# Fitting an antibody to an acidic helical surface

A surface that mixes carboxylates with hydrophobic side chains makes conflicting demands on a binder. The nonpolar groups favor burial, while the acids give up water at a cost unless they find polar partners. The plasmid stabilization system protein from Pirellulales presents such a surface, mostly on helices bordered by strands, and the binder here is an antibody Fv.

Target sequence: MAKVVWSEEALDWMQLIDSYLGEVSPQAAVRTLEGILQQVEMLGDHPRIGGRLPKWDPREVRSKLYGKYQIIYEVDADDGVRVLAVIHGAMDIRRMRF

Starting Fv: VH: EVKLQESGPGLVAPSQSLSITCTVSGFSLTSHGVNWVRQPPGKGLEWLGMIRSEGRTSYNSALKSRLSISKDNSKSQVFLKMNSLQTDDTARYYCARLSKEPFGFGMDYWGQGTSVTVSS VL: DIELTQSPASLAVSLGQRATISCRASKSLSGLSYLQTFWYQQKPGQPPKLLIYLISKRLSGVPDRFWGSGSGTDFTLNIHPVEEEDAATYYCQHAEFWILTFGAGTKLEIK

All structures and binding outcomes here come from computational prediction, and none is measured in an experiment. Antibody residues are marked heavy or light and numbered sequentially along each chain; residues without a chain label belong to the target. Each mutant is built on and compared with the template, the best design up to that point.

## The hydrophobic patch and its rim

The heavy Ser53Tyr/heavy Phe103Pro/light Ser30Gly mutant is predicted to bind far less strongly. In the template, heavy Ser53 hydrogen-bonds to Glu8, light Ser30 hydrogen-bonds to Asp18, and heavy Phe103 rests on Trp6, Leu11 and Leu37. The mutant has no reliable pose. Losing the aromatic ring is a plausible cause, but the substitutions cannot be judged separately.

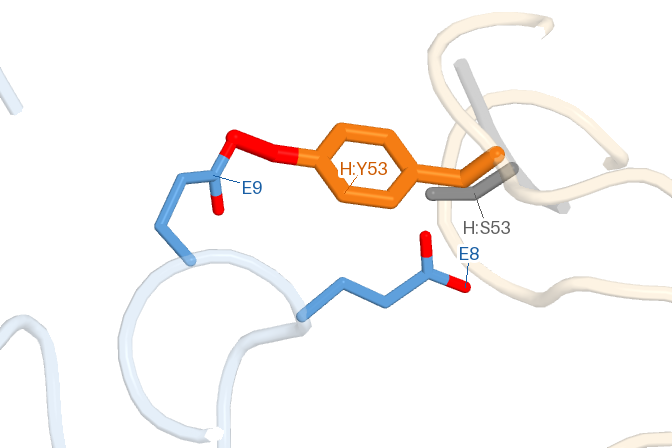
Heavy Ser53Tyr near Glu8 and Glu9, with the old side chain gray, the new one orange and target residues blue. Only one of the repeated predictions is pictured each time, with dashes for its possible hydrogen bonds; the text goes by what most predictions agree on, which may be fewer bonds.

On this prediction, light Leu35Ala would make binding weaker. The leucine, in CDR-L1, lies against Glu34, and alanine is probably too short to reach it. The model cannot place this mutant with confidence.

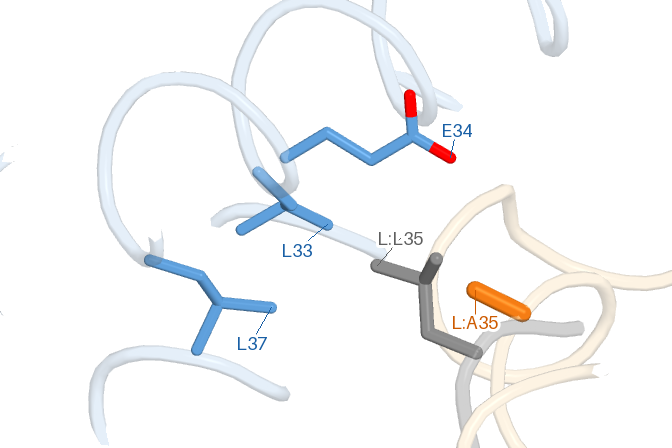
Light Leu35Ala beside Leu33, Glu34 and Leu37.

Modeling suggests that with light Leu32Asn/Leu35Lys/Trp98Tyr the binder loses much of its affinity. Light Leu32 normally covers Met14, Gln15 and Asp18, while light Trp98 touches Glu8, Leu11 and Asp12 and hydrogen-bonds to Asp12 and Gln15. Light Lys35 could in principle pair with Glu34, but no dependable pose emerges. Together the substitutions may remove too much nonpolar surface.

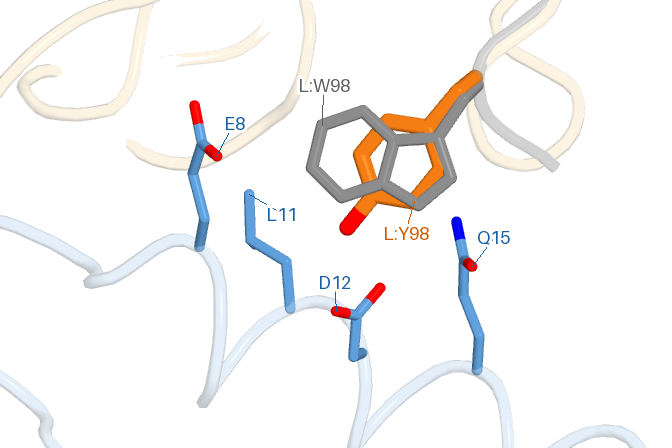
Light Trp98Tyr, overlaid on the earlier design's pose, with Glu8, Leu11, Asp12 and Gln15.

As long as light Trp98His is included, the binder is expected to fall far short of the template. Histidine keeps a ring nitrogen that can donate a hydrogen bond, yet the pose becomes uncertain. This isolated change suggests that the breadth of the indole in CDR-L3 matters, letting one side chain reach both Leu11 and its polar neighbors.

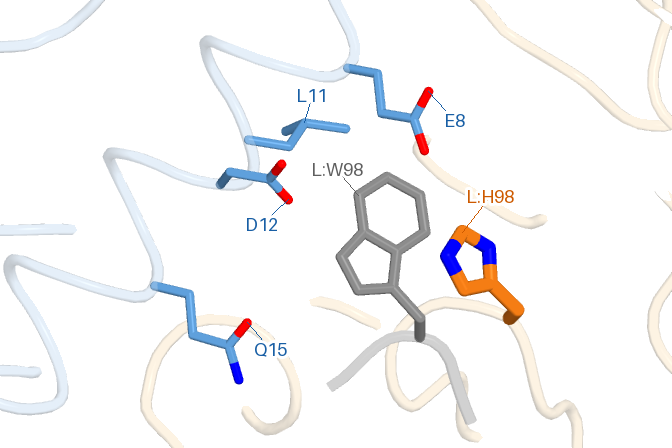
Light Trp98His with Glu8, Leu11, Asp12 and Gln15.

The light Tyr34Leu/Leu54Ile mutant is predicted to bind much more weakly. Light Tyr34 only grazes Val30, as light Leu54 does Leu37, and the mutant cannot be placed reliably. Such slight contacts do not explain the loss; these residues may help shape the loops.

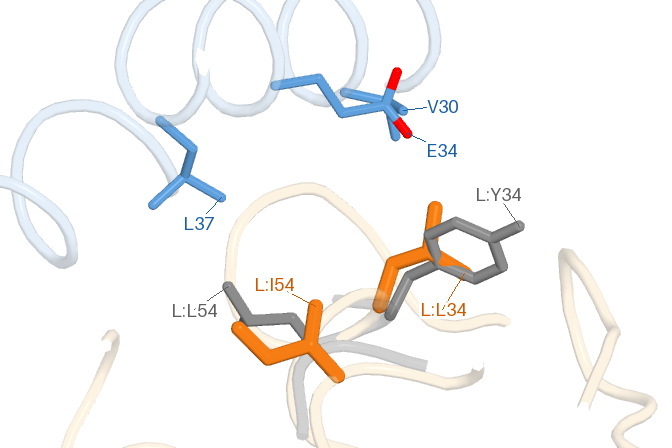
Light Tyr34Leu/Leu54Ile near Val30, Glu34 and Leu37.

On this prediction, heavy Phe105Tyr would weaken binding. The phenylalanine, in CDR-H3, sits against Leu11. Tyrosine adds a hydroxyl that may be costly to bury there, although the uncertain pose leaves this an inference.

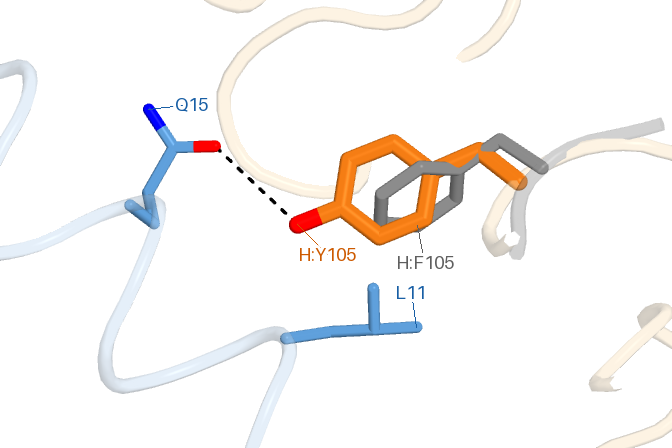
Heavy Phe105Tyr beside Leu11 and Gln15.

Modeling suggests that light Leu35Asp costs the binder a great deal of affinity, and it gives no trustworthy pose. Like alanine, aspartate gives up the leucine's nonpolar reach, but it also brings a negative charge toward Glu34. Repulsion could explain why it fares worse than alanine.

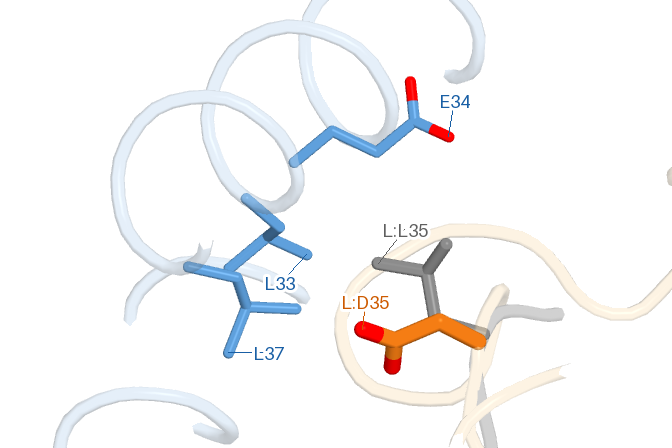
Light Leu35Asp, overlaid on the earlier design's pose, with Leu33, Glu34 and Leu37.

## The strand edge and the periphery

With heavy Lys100Arg included, the binder is predicted to outbind the template. The lysine, in CDR-H3, lies on Val5 and forms a backbone-to-backbone hydrogen bond with Trp6. Arginine keeps both, adds packing against Trp6, and hydrogen-bonds its side chain to the Trp6 backbone. This firmer hold on the strand probably accounts for the gain, even with the like charge of Arg82 still nearby. The mutant becomes the template.

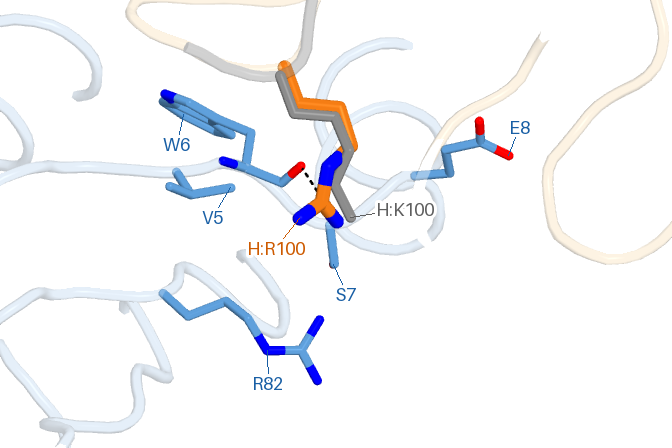
Heavy Lys100Arg with Val5, Trp6, Ser7, Glu8 and Arg82.

The light Lys57Glu mutant is expected to bind far less strongly. This CDR-L2 lysine forms a salt bridge with Glu41 in the starting design, though it only brushes it in the current template. The glutamate makes no lasting contact, and light Leu32 loses Leu33 while light Trp98 gains a hydrogen bond to Gln15. Repulsion from the acidic surface, which needs no direct contact, is a likely cause.

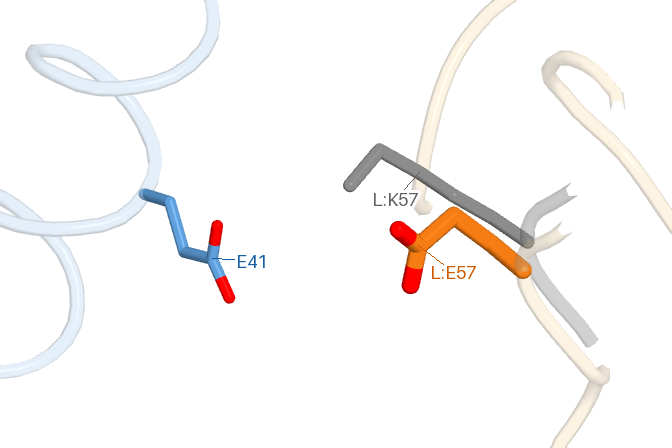
Light Lys57Glu and the target's Glu41.

On this prediction, heavy Ser53Ile/light Ser30Phe would make binding weaker. Heavy Ile53 keeps the backbone hydrogen bond to Glu8 but replaces the hydroxyl's bond with packing. Light Phe30 touches Pro26, as the serine already does in this template. Heavy Gly33 also loses its backbone bond to Glu8, and light Leu32 leaves Leu33. New packing on Glu8, including some from heavy Arg52, seems a poor trade for hydrogen bonds.

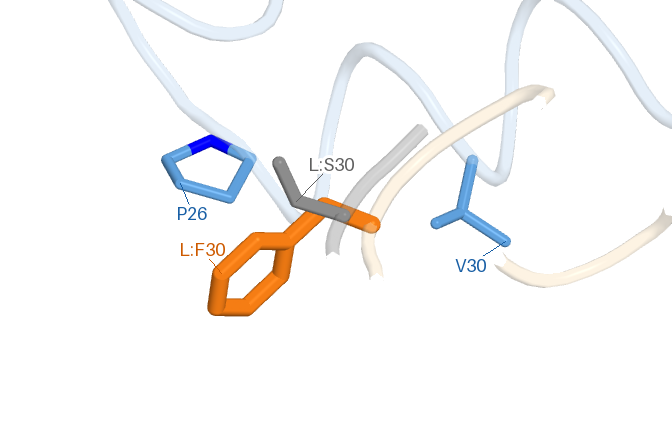
Light Ser30Phe near Pro26 and Val30.

Modeling suggests that the binder loses affinity sharply upon heavy Leu98Tyr/Glu101Asp. Heavy Tyr98 packs against and hydrogen-bonds to Glu8, which the leucine hardly reaches, but the backbone bond from heavy Gly33 disappears. The shorter heavy Asp101 gives up Val5 and the salt bridge with Lys3, touching Val4 instead. Either disruption could be responsible.

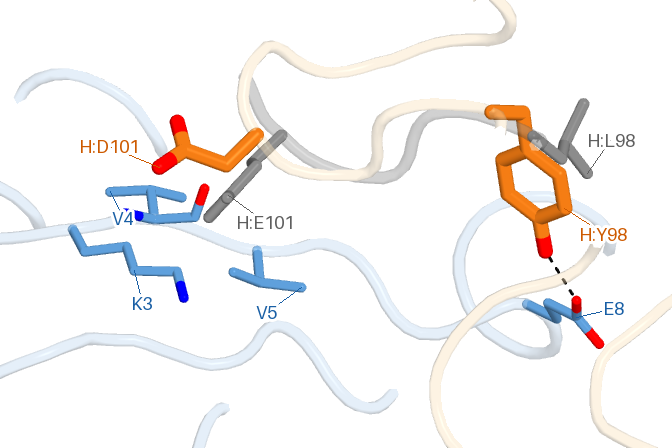
Heavy Leu98Tyr/Glu101Asp with Lys3, Val4, Val5 and Glu8.

As long as heavy His32Tyr/heavy Pro102Thr/light Phe97Asn is included, the binder is expected to outperform the template. Heavy position 32 stays marginal to Glu8, heavy Thr102 lacks the proline's backbone bond to Trp6, and light Asn97 retains little of the phenylalanine's contact with Gln15. Elsewhere, light Trp98 gains a hydrogen bond to Gln15, and Glu8 loses both its salt bridge with heavy Arg52 and its unfavorable proximity to heavy Glu54. These mixed changes do not clearly explain the gain. All three substitutions pass into the template.

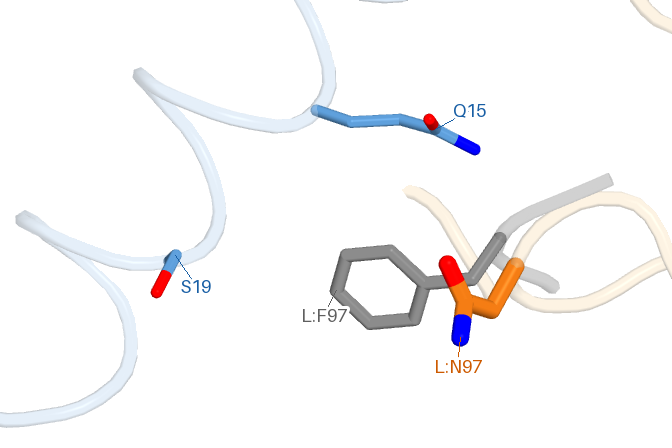
Light Phe97Asn near Gln15 and Ser19.

## Around Glu8 and along its helix

The heavy Gly33Met/Arg100Glu mutant is predicted to bind less strongly. Heavy Glu100 forms a salt bridge with Arg82 and keeps the backbone pairing with Trp6, but lacks the arginine's side-chain contacts with that residue. Heavy Met33, in CDR-H1, presses on Glu8 in place of the glycine's backbone hydrogen bond. Glu8 regains heavy Arg52 as a partner but again lies near heavy Glu54. The favorable charge pairs apparently do not repay the losses.

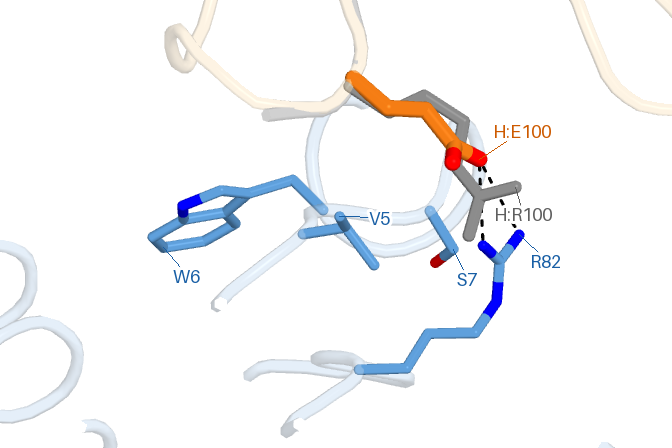
Heavy Arg100Glu with Val5, Trp6, Ser7 and Arg82.

On this prediction, heavy Gly33Tyr would make binding much weaker. The tyrosine packs on and hydrogen-bonds to Glu8, but the backbone bonds from heavy positions 33 and 53 vanish, and heavy Glu54 comes close to that acid. Asp12 loses its salt bridge with heavy Arg56 and its hydrogen bond with light Trp98. The bulky ring appears to displace a whole polar network.

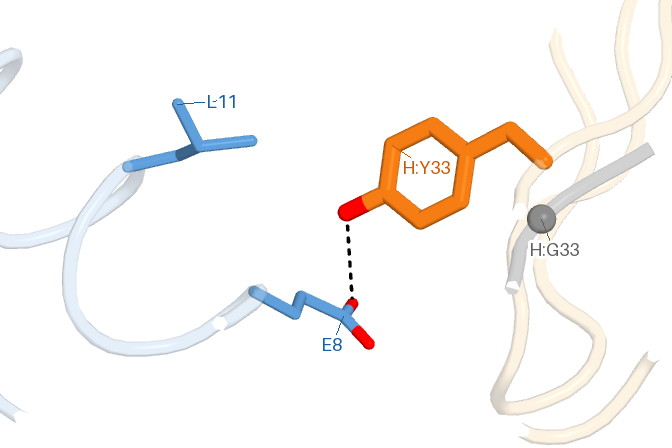
Heavy Gly33Tyr beside Glu8 and Leu11.

Modeling suggests a large loss of affinity upon heavy Gly33Asn/Leu98Tyr/Phe103Leu, with no reliable pose. The first two substitutions add bulk beside Glu8, while the third shrinks the side chain covering Trp6, Leu11, Met14 and Leu37. Crowding and poorer packing may both contribute.

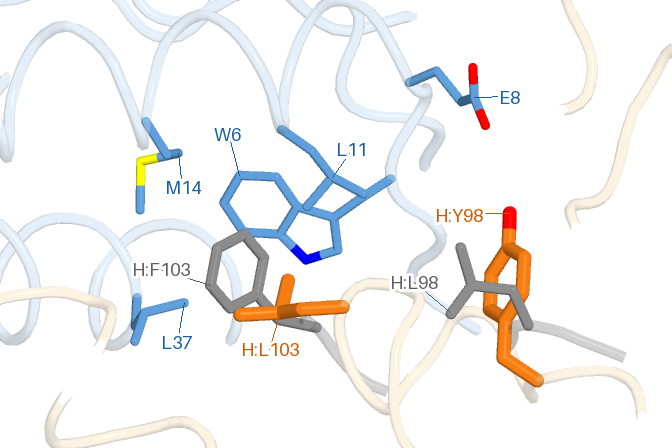
Heavy Leu98Tyr/Phe103Leu with Trp6, Glu8, Leu11, Met14 and Leu37.

With heavy Phe103Ile/light Leu32Asp/light Tyr34Trp included, the binder is predicted to trail the template by a wide margin. The flat ring leaves the hydrophobic patch, an acid replaces the leucine next to Asp18, and a larger ring arrives near Val30. The pose is too uncertain to show which matters most.

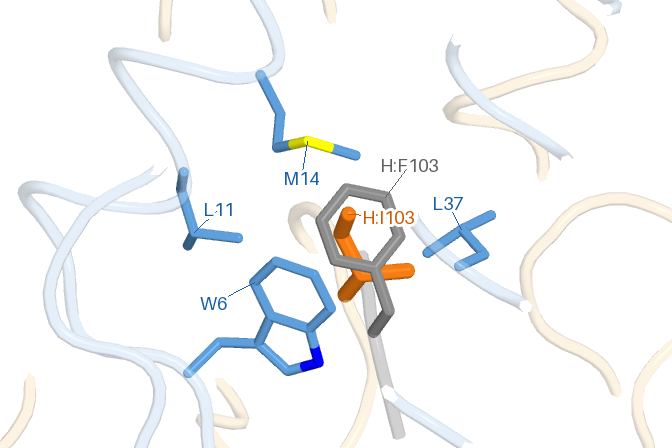
Heavy Phe103Ile with Trp6, Leu11, Met14 and Leu37.

The heavy Gly33Ala/Ser58Tyr mutant is predicted to bind more strongly. Unlike methionine and tyrosine, alanine preserves the backbone hydrogen bond to Glu8. Heavy Arg52 regains its packing and salt bridge with Glu8, although light Trp98 no longer packs on Asp12. Heavy position 58 has no persistent target contact before or after. Either substitution might steady the surrounding loops, and both enter the template.

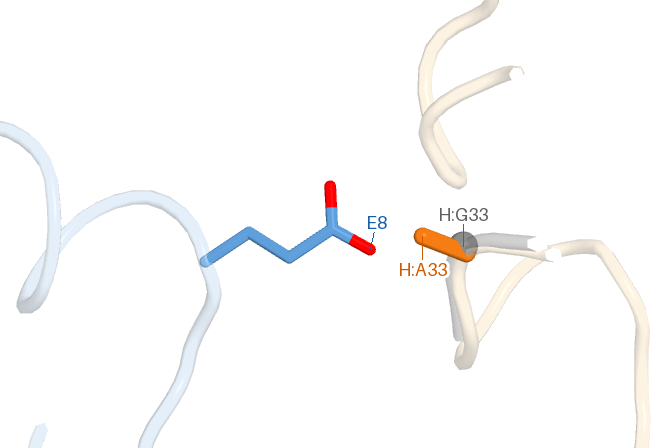
Heavy Gly33Ala beside Glu8.

On this prediction, light Leu32Pro would weaken binding. Proline still touches Gln15, Asp18 and Leu33, but loses Met14 and the backbone hydrogen bond to Asp18. Its ring leaves no amide hydrogen to donate, so the loss probably reflects backbone chemistry as well as shorter reach.

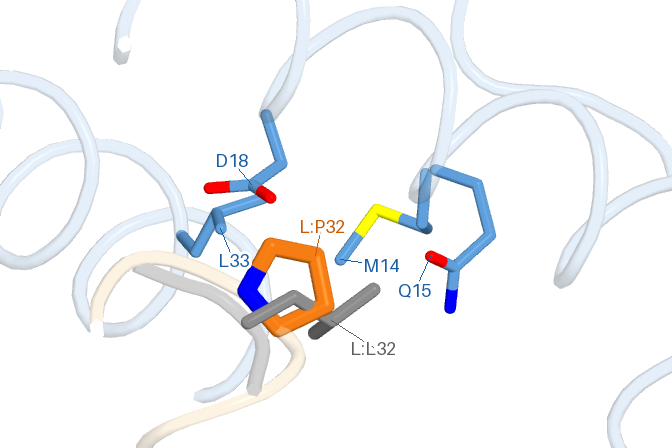
Light Leu32Pro with Met14, Gln15, Asp18 and Leu33.

## The interface as a whole

The best design carries heavy His32Tyr/Gly33Ala/Ser58Tyr/Lys100Arg/Pro102Thr and light Phe97Asn. It has a confidently modeled interface and is predicted to bind far more strongly than the starting Fv.

Final Fv: VH: EVKLQESGPGLVAPSQSLSITCTVSGFSLTSYAVNWVRQPPGKGLEWLGMIRSEGRTYYNSALKSRLSISKDNSKSQVFLKMNSLQTDDTARYYCARLSRETFGFGMDYWGQGTSVTVSS VL: DIELTQSPASLAVSLGQRATISCRASKSLSGLSYLQTFWYQQKPGQPPKLLIYLISKRLSGVPDRFWGSGSGTDFTLNIHPVEEEDAATYYCQHAENWILTFGAGTKLEIK

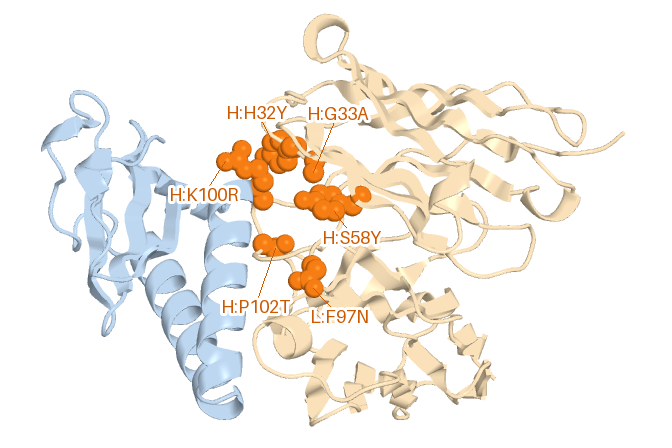
The final complex, with the target pale blue, the binder pale orange and side chains that differ from the start as orange spheres.

The predictions favor large nonpolar side chains over the target's hydrophobic patch: heavy Phe103 on Trp6, Leu11, Met14 and Leu37, with heavy Phe105 and light Trp98 on Leu11. Every mutant altering one of these fares worse, though heavy Phe103 is never changed alone. At the rim they favor leucine at light 32 and 35, with the backbone of the former free to bond to Asp18.

For the acids, the predictions favor hydrogen-bond donors and positive charge. Glu8 is held by heavy Arg52, heavy Ser53 and the backbone of a small residue at heavy 33. Asp12 pairs with heavy Arg52, heavy Arg56 and light Trp98, and Glu41 with light Lys57. Along the strand, arginine is preferred at heavy 100 for its hold on Val5 and Trp6, with heavy Glu101 alongside.

The predictions disfavor acids facing Glu34 or Glu41, a hydroxyl on heavy Phe105, and bulk that crowds Glu8. A new contact is of little use to this target if it displaces the hydrogen bonds already in place.